# A nanobody against a winged helix-turn-helix protein

An arginine on one helix of the target, a winged helix-turn-helix protein, meets three side chains of the starting nanobody at once. It offers both a positive charge and a long, partly nonpolar surface to lie against.

The target sequence is: MSTLNNENLLKPKSQQERVIAVCSDGKYRTLDDIQREIKKRFNQFDTTPAISAKLRETGRLFKYGYVKDKYHKINEKTKKACYYYTLKRVSNERS

The starting nanobody is: QVQLVESGGGLVQAGGSLRLSCAASGNLRSIHNVGWYRQTPGSQRELVATIESKNGRFAGNTNYVDSVKGRFTISGDNAKNTVYLQMSSLKPEDTAVYYCNLESDSPDGDYDDDYWGQGTQVTVSS

The predicted pose of the binder on its target:
């Protein structure tokens, strides 16, 4: 329960598990990219607001052993920020 | 928008204590998480502790990275819109610039905004 195993990454049973399965591979992705990957891997449609909400559930992510990391880039033409997200292992940073 | 002022850093001997403050102002209604991060030169900013927030109240679940569990406590004072990091049993490896971060929902829920302070230096001498 505290960490997803390989079977849960391949057959996630909840929206939270789908988001973790996509976001825990060390790559940063936009919410749209996460949505597309969820559809591709699991044939499920999760809206970008729902995905963002799961990434905001800090306590639940900690129970799975993850913390959100993000950055943004400014689009030079539109001057709007574009946000990229990943989940990092909290336990990998033990000393 | 949201503004942050960190304070409370300084020089302290190993084994000592400091309390960092993050005073927030502006519209805090949509803040859902507050975090303390720290950074040493040449490294990425790393998470230290979080406290969940709802409706401008810093009173939700707390979370700590393992290296500070039992030594650091994050808490909030909602009357002052301030989040604290109480640091005890400080070690030289805790030396860093400490940053407060507030995360806010976008109006549509499509992304998170971040608000960062300027940072406060903590130096722990041996």
């Amino acid at each position: 329960m505290s960490t997803l195993n390989n079977e849960n990454l391949l057959k996630p049973k909840s929206q939270q598990e789908r988001v973790i399965a996509v976001c825990s591979d060390g790559k940063y992705r936009t919410l749209d990219d996460i949505q597309r990957e969820i559809k591709k891997r699991f044939n499920q449609f999760d809206t970008t607001p729902a995905i963002s909400a799961k990434l905001r559930e800090t306590g639940r992510l900690f129970k799975y052993g993850y913390v959100k990391d993000k950055y943004h880039k400014i689009n030079e033409k539109t001057k709007k920020a574009c946000y990229y997200y990943t989940l990092k292992r909290v336990s990998n940073e033990r000393s | 928008q949201v503004q942050l002022v960190e304070s409370g850093g300084g020089l302290v001997q190993a084994g000592g204590s400091l309390r960092l403050s993050c005073a927030a102002s502006g519209n805090l209604r949509s803040i859902h998480n507050v975090g303390w991060y720290r950074q040493t030169p040449g490294s990425q900013r790393e998470l230290v502790a979080t406290i969940e927030s709802k409706n401008g109240r810093f009173a939700g679940n707390t979370n700590y990275v393992d290296s500070v569990k039992g030594r650091f406590t994050i808490s909030g004072d909602n009357a002052k819109n301030t989040v604290y990091l109480q640091m005890s049993s400080l070690k030289p490896e805790d030396t860093a610039v400490y940053y407060c971060n507030l995360e806010s929902d976008s109006p549509d829920g499509d992304y998170d905004d971040d608000y960062w302070g300027q940072g406060t230096q903590v130096t722990v001498s041996s």

Numbering runs sequentially along each chain, without an antibody scheme. All structures and outcomes are computed rather than measured, each substitution being judged from a predicted interface.

The arginine is target R56, and its binder partners are H32 in CDR1 and D105 and D112 in CDR3. The acidic CDR3 also reaches target K68, K70, Y83 and Y85, while CDR2 and the framework cover target T58, G59 and F62. Each variant is made from the reference, the best design so far, beginning with the starting nanobody.

## 1. Position 109

Once G to Q at position 109 is introduced, the nanobody is predicted to bind neither more tightly nor more weakly. This CDR3 glycine only grazes target P49, S52 and R56, whereas glutamine rests against target L31, P49 and S52. The pose also shifts and binder D112 exchanges some contacts, which may offset the added packing. Glycine is retained.

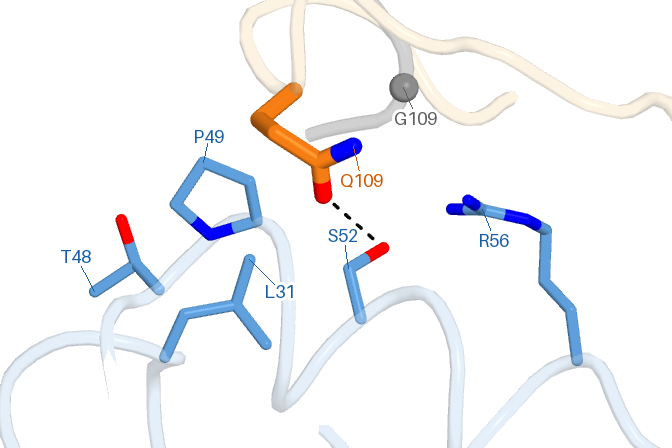
G to Q at position 109, with the old binder overlaid on the new pose, the old residue gray, the new one orange, and target L31, T48, P49, S52 and R56 blue. In every panel, a dashed line is a polar contact in that particular model; a bond that most other predictions lack is treated as absent in the text.

## 2. Positions 33 and 113

Given N to T at position 33 and D to V at position 113, the variant is expected to fall short of the reference in binding. Binder N33 in CDR1 hydrogen-bonds to target T58, and binder D113 in CDR3 to target Y83. The variant cannot be placed reliably, so the loss of either bond is only a possible cause.

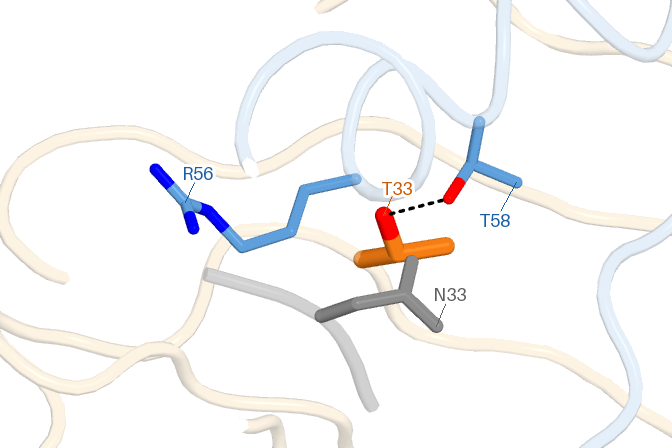
N to T at position 33, beside target R56 and T58.

## 3. Positions 52 and 111

With E to Q at position 52 and Y to S at position 111 in place, the binder is predicted to underperform the reference. The CDR2 glutamate hydrogen-bonds to the backbone of target G59, and the CDR3 tyrosine leans on target Y83. A charge and a ring disappear together, and no dependable pose shows which matters more.

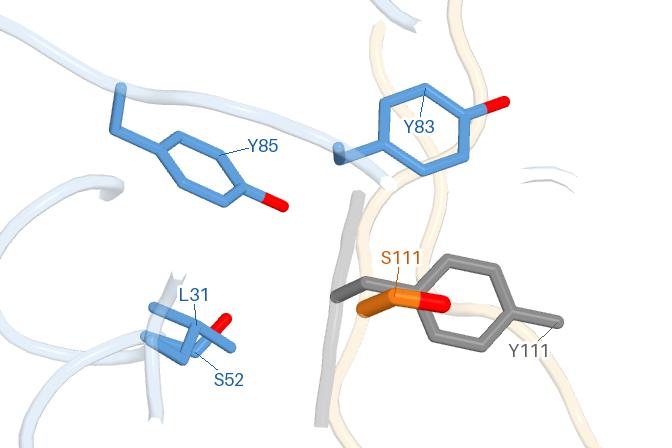
Y to S at position 111, with target L31, S52, Y83 and Y85.

## 4. Position 114

In terms of predicted binding, D to N at position 114 is a step backward from the reference. This CDR3 aspartate forms a salt bridge with target K70. Asparagine has nearly the same shape but is neutral, which suggests that the charge matters, although the variant's pose is uncertain.

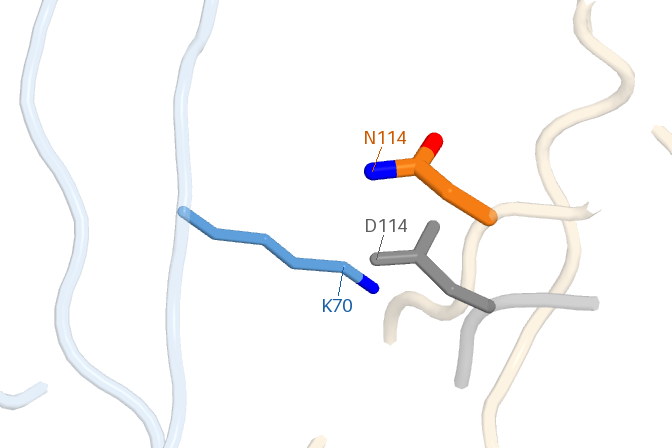
D to N at position 114, beside target K70.

## 5. Position 52

With the reference as the baseline, E to H at position 52 lowers predicted affinity. Histidine is shorter and mostly neutral, and may be unable to reproduce glutamate's hydrogen bond to the backbone of target G59. Its own contacts remain unresolved.

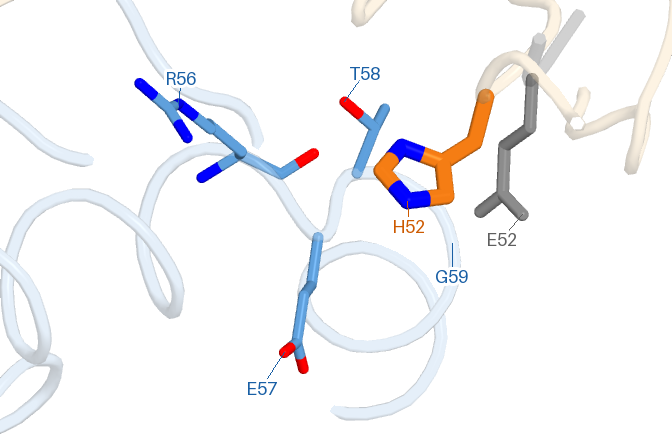
E to H at position 52, with target R56, E57, T58 and G59.

## 6. Position 52

Once E to W at position 52 is introduced, the nanobody becomes a weaker binder in the prediction, with no settled pose. The bulky indole has no oxygen to accept a hydrogen bond from target G59. Together with the glutamine and histidine variants, this suggests that the target backbone here prefers a carboxylate.

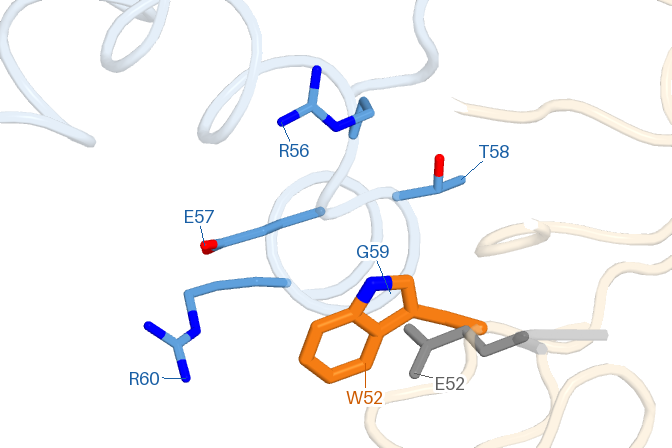
E to W at position 52, with target R56 through R60.

## 7. Positions 32 and 33

Given H to N at position 32 and N to D at position 33, binding is expected to fall below that of the reference. CDR1 gives up the ring that lies against target R56 and the amide that bonds to target T58. An added negative charge evidently does not compensate, but the complex is too uncertain to explain why.

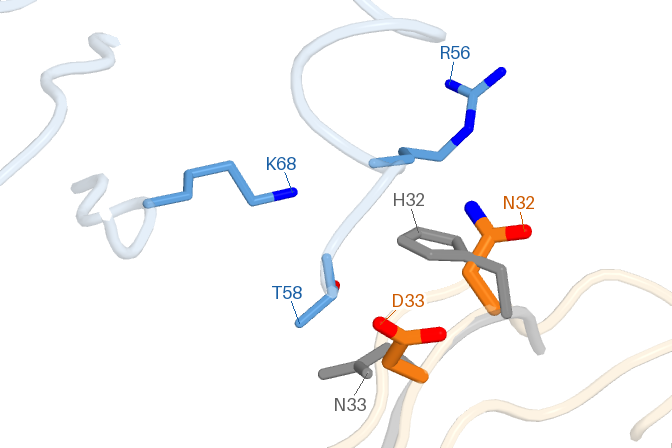
H to N at position 32 and N to D at position 33, overlaid on the earlier pose with target R56, T58 and K68.

## 8. Positions 108 and 109

With D to N at position 108 and G to L at position 109 in place, the binder is predicted to trail the reference. Both original CDR3 residues merely brush the target around P49, so their contacts explain little, and the new ones cannot be assigned. The loop may miss the charge or glycine's flexibility, although glutamine is tolerated at 109.

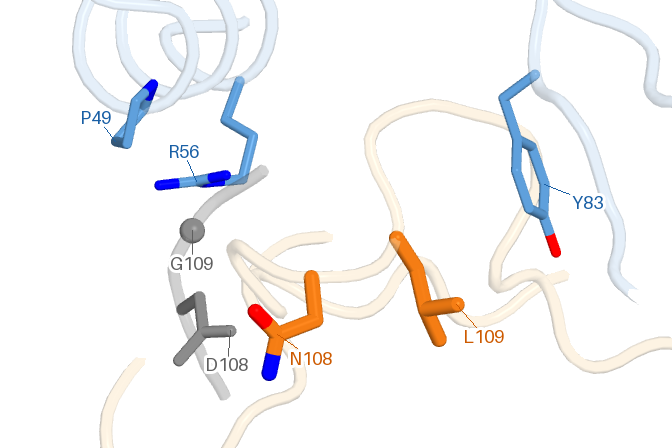
D to N at position 108 and G to L at position 109, overlaid on the earlier pose with target P49, R56 and Y83.

## 9. Positions 109 and 111

For computed binding, G to I at position 109 with Y to M at position 111 is a step down from the reference. Branched isoleucine may restrict the loop, while methionine replaces the ring facing target Y83 with a flexible chain. Either could be responsible, and no trustworthy pose emerges.

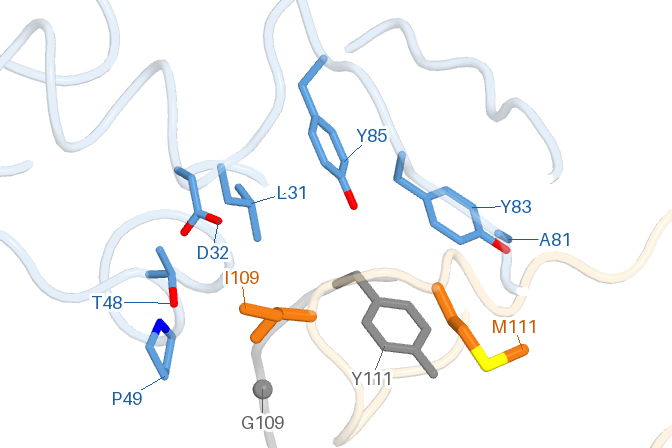
G to I at position 109 and Y to M at position 111, overlaid on the earlier pose near target L31, P49, Y83 and Y85.

## 10. Positions 33 and 112

Against the reference, N to A at position 33 with D to A at position 112 lowers modelled affinity. Binder D112 forms salt bridges with target R56, K68 and K70. Alanine can supply neither these nor binder N33's hydrogen bond to target T58. The lost polar groups plausibly explain why the variant finds no well-defined placement.

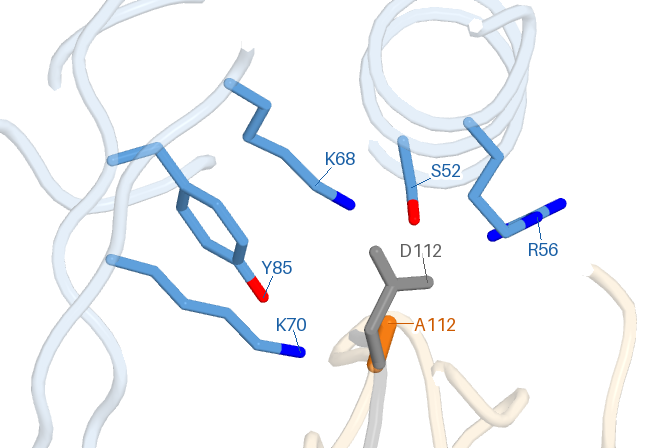
D to A at position 112, among target S52, R56, K68, K70 and Y85.

## 11. Position 112

Once D to Y at position 112 is introduced, predicted binding weakens. A large neutral ring replaces the compact acid among target R56, K68 and K70, and the pose becomes doubtful. This single substitution implicates position 112 directly, probably through lost charge, crowding or both.

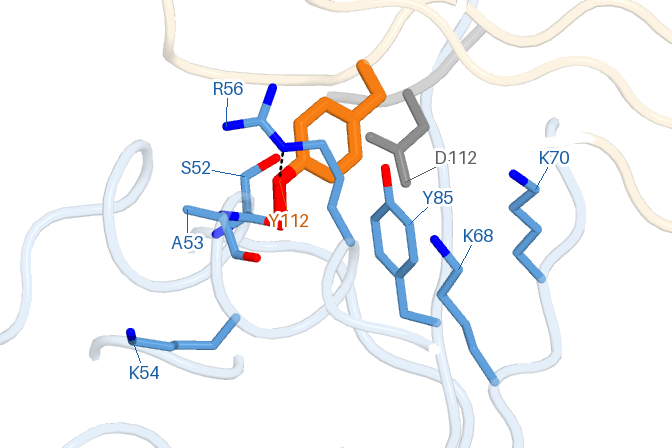
D to Y at position 112, near target S52, R56, K68, K70 and Y85.

## 12. Positions 105 and 112

Given D to E at position 105 and D to L at position 112, the variant is expected to fall far short of the reference in binding. Both aspartates pair with target R56. Glutamate preserves its charge, whereas leucine offers the basic cluster only hydrocarbon. Leucine is the likelier cause, but the substitutions are not separated and the new contacts are unknown. The starting nanobody remains the reference.

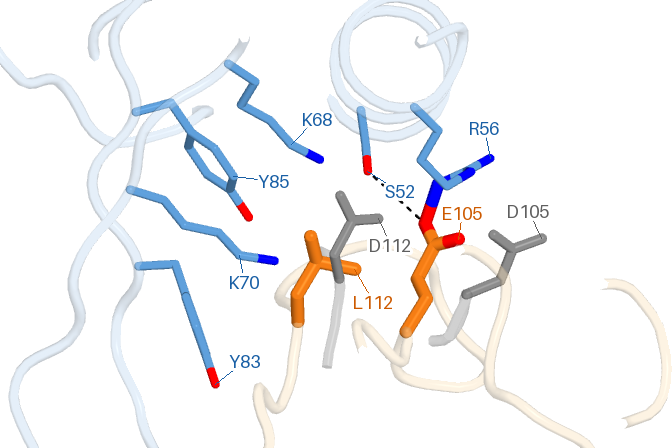
D to E at position 105 and D to L at position 112, near target R56, K68 and K70.

## 13. Positions 105 and 113

With D to L at position 105 and D to P at position 113 in place, the binder is predicted to outperform the reference by a wide margin. Leucine still lies against target R56, without the salt bridge. Proline gives up the hydrogen bond to target Y83 and only skims that residue. Elsewhere, binder D112 loses its salt bridge to target K70, and a like-charge approach between binder E46 and target E93 disappears.

These contacts hardly account for so large a gain. Leucine may cover the arginine at a lower cost in shedding water, and proline may stiffen CDR3 in a useful shape, but neither can be credited alone. Both enter the new reference.

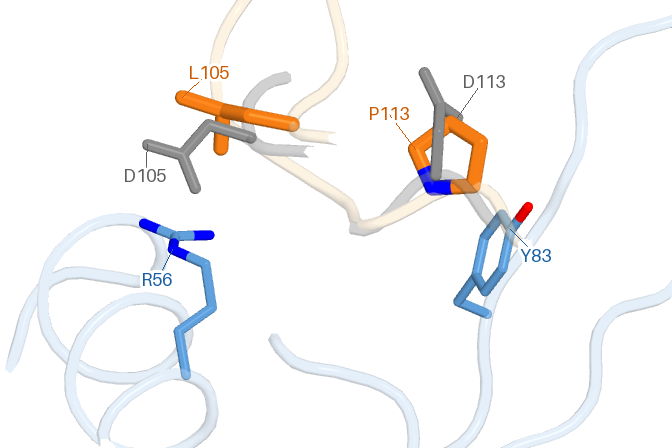
D to L at position 105 and D to P at position 113, with target R56 and Y83.

## 14. Position 112

In terms of predicted binding, D to E at position 112 is a setback relative to the reference. Glutamate keeps the salt bridges to target R56 and K68 and the backbone hydrogen bond now made with target K70, and adds packing and a salt bridge to that lysine. The contacts therefore do not explain the loss; the longer chain may fit with some strain. Aspartate stays.

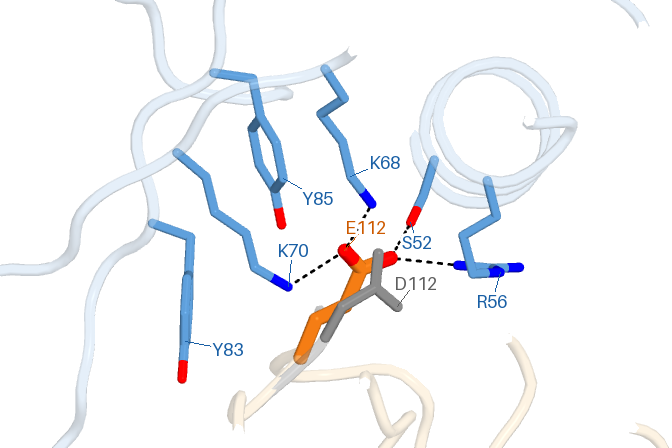
D to E at position 112, among target S52, R56, K68, K70, Y83 and Y85.

## 15. Positions 50 and 110

With the reference as the baseline, T to F at position 50 with D to Y at position 110 raises predicted affinity. In CDR2, threonine touches only target T58, while phenylalanine extends across target T58, G59 and F62. In CDR3, the aspartate of this reference scarcely reaches target L31 and S52. Tyrosine settles against target L31, T48 and P49, with a hydrogen bond to T48 and a backbone hydrogen bond to S52. Binder N33 also regains its bond to target T58.

Both rings seem to fill loosely covered parts of the site, though their separate shares are unknown. Both are carried forward.

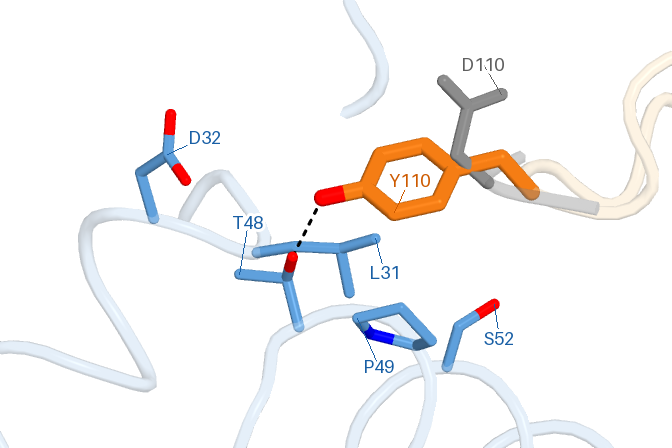
D to Y at position 110, with target L31, D32, T48, P49 and S52.

## 16. Positions 111 and 113

Once Y to R at position 111 and P to L at position 113 are introduced, the nanobody is predicted to bind far more weakly. Arginine keeps tyrosine's contact with target Y83 but not with target L31. Leucine makes no consistent contact where proline lightly touches target K70 and Y83. A positive charge near a basic surface, a looser loop or both may be to blame, and neither substitution is kept.

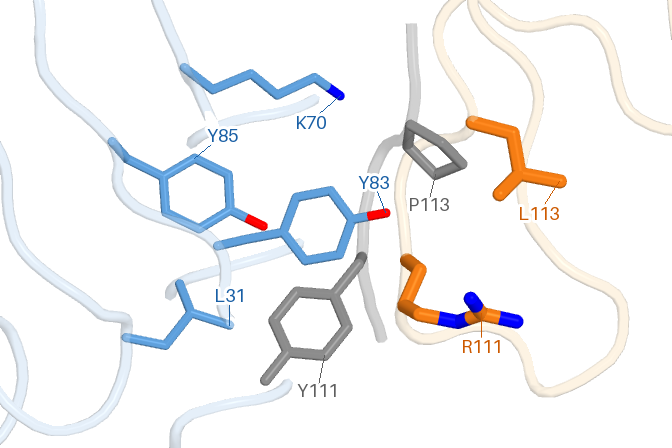
Y to R at position 111 and P to L at position 113, with target L31, K70, Y83 and Y85.

## 17. Positions 111 and 112

Given Y to H at position 111 and D to E at position 112, the variant is expected to bind less well than the reference. Histidine stays against target Y83 and trades target L31 for A81. Glutamate retains the salt bridges and adds a hydrogen bond to target S52 and packing against target K70 and Y85. Binder Y110, however, loses its hold on target T48 and P49. Glutamate alone is unfavorable in variant 14, so histidine need not be the cause. The reference is unchanged.

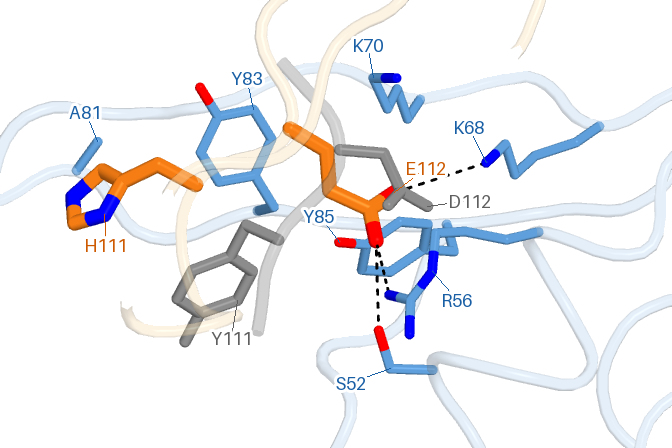
Y to H at position 111 and D to E at position 112, near target S52, R56, K70, A81, Y83 and Y85.

## 18. Position 111

With Y to N at position 111 in place, the binder is predicted to outperform the reference. Asparagine leaves target L31, remains against target Y83 and gains a hydrogen bond to target Y85. Meanwhile binder Y110 loses its hydrogen bond to target T48 and its packing against target P49, and binder D112 loses its salt bridge to target K68. A well-placed small amide apparently outweighs these losses, and the substitution is kept.

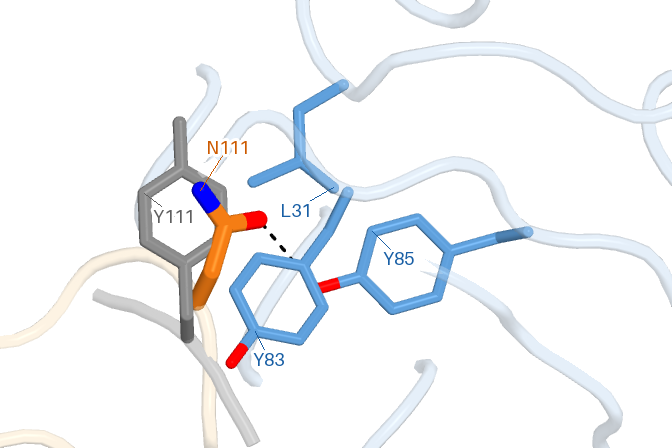
Y to N at position 111, with target L31, Y83 and Y85.

## What the target asks of a binder

Variant 18 is the best design overall, with a confidently modelled interface and far better predicted binding than the start. It carries the new residues F50, L105, Y110, N111 and P113.

Its sequence is: QVQLVESGGGLVQAGGSLRLSCAASGNLRSIHNVGWYRQTPGSQRELVAFIESKNGRFAGNTNYVDSVKGRFTISGDNAKNTVYLQMSSLKPEDTAVYYCNLESLSPDGYNDPDYWGQGTQVTVSS

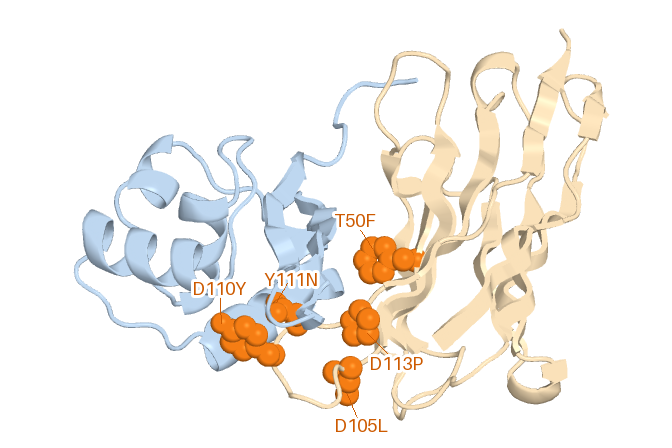
The whole final complex, with the target pale blue, the binder pale orange and the side chains that differ from the start as orange spheres.

The predictions favor acids at particular places opposite the target's basic cluster: binder D112 against target R56, binder E103 between target K68 and K70, and binder D114 beside target K70. Other CDR3 acids are dispensable. Leucine at 105, covering target R56, is strongly favored in combination with proline at 113.

Around this charged center, the predictions favor a pair of aromatic residues, binder F50 over target T58, G59 and F62 and binder Y110 over target L31 and T48. Framework L47, N63 and V65 also gather around target F62. Hydrogen bonds come from an amide at 111 to target Y85, an amide at 33 to target T58 and a glutamate at 52 to the backbone of target G59.

The predictions argue against replacing binder E52, neutralizing D114 or altering D112, even to glutamate, and against combining arginine at 111 with leucine at 113. They appear to reward the fit of each side chain more than the sheer number of contacts it makes.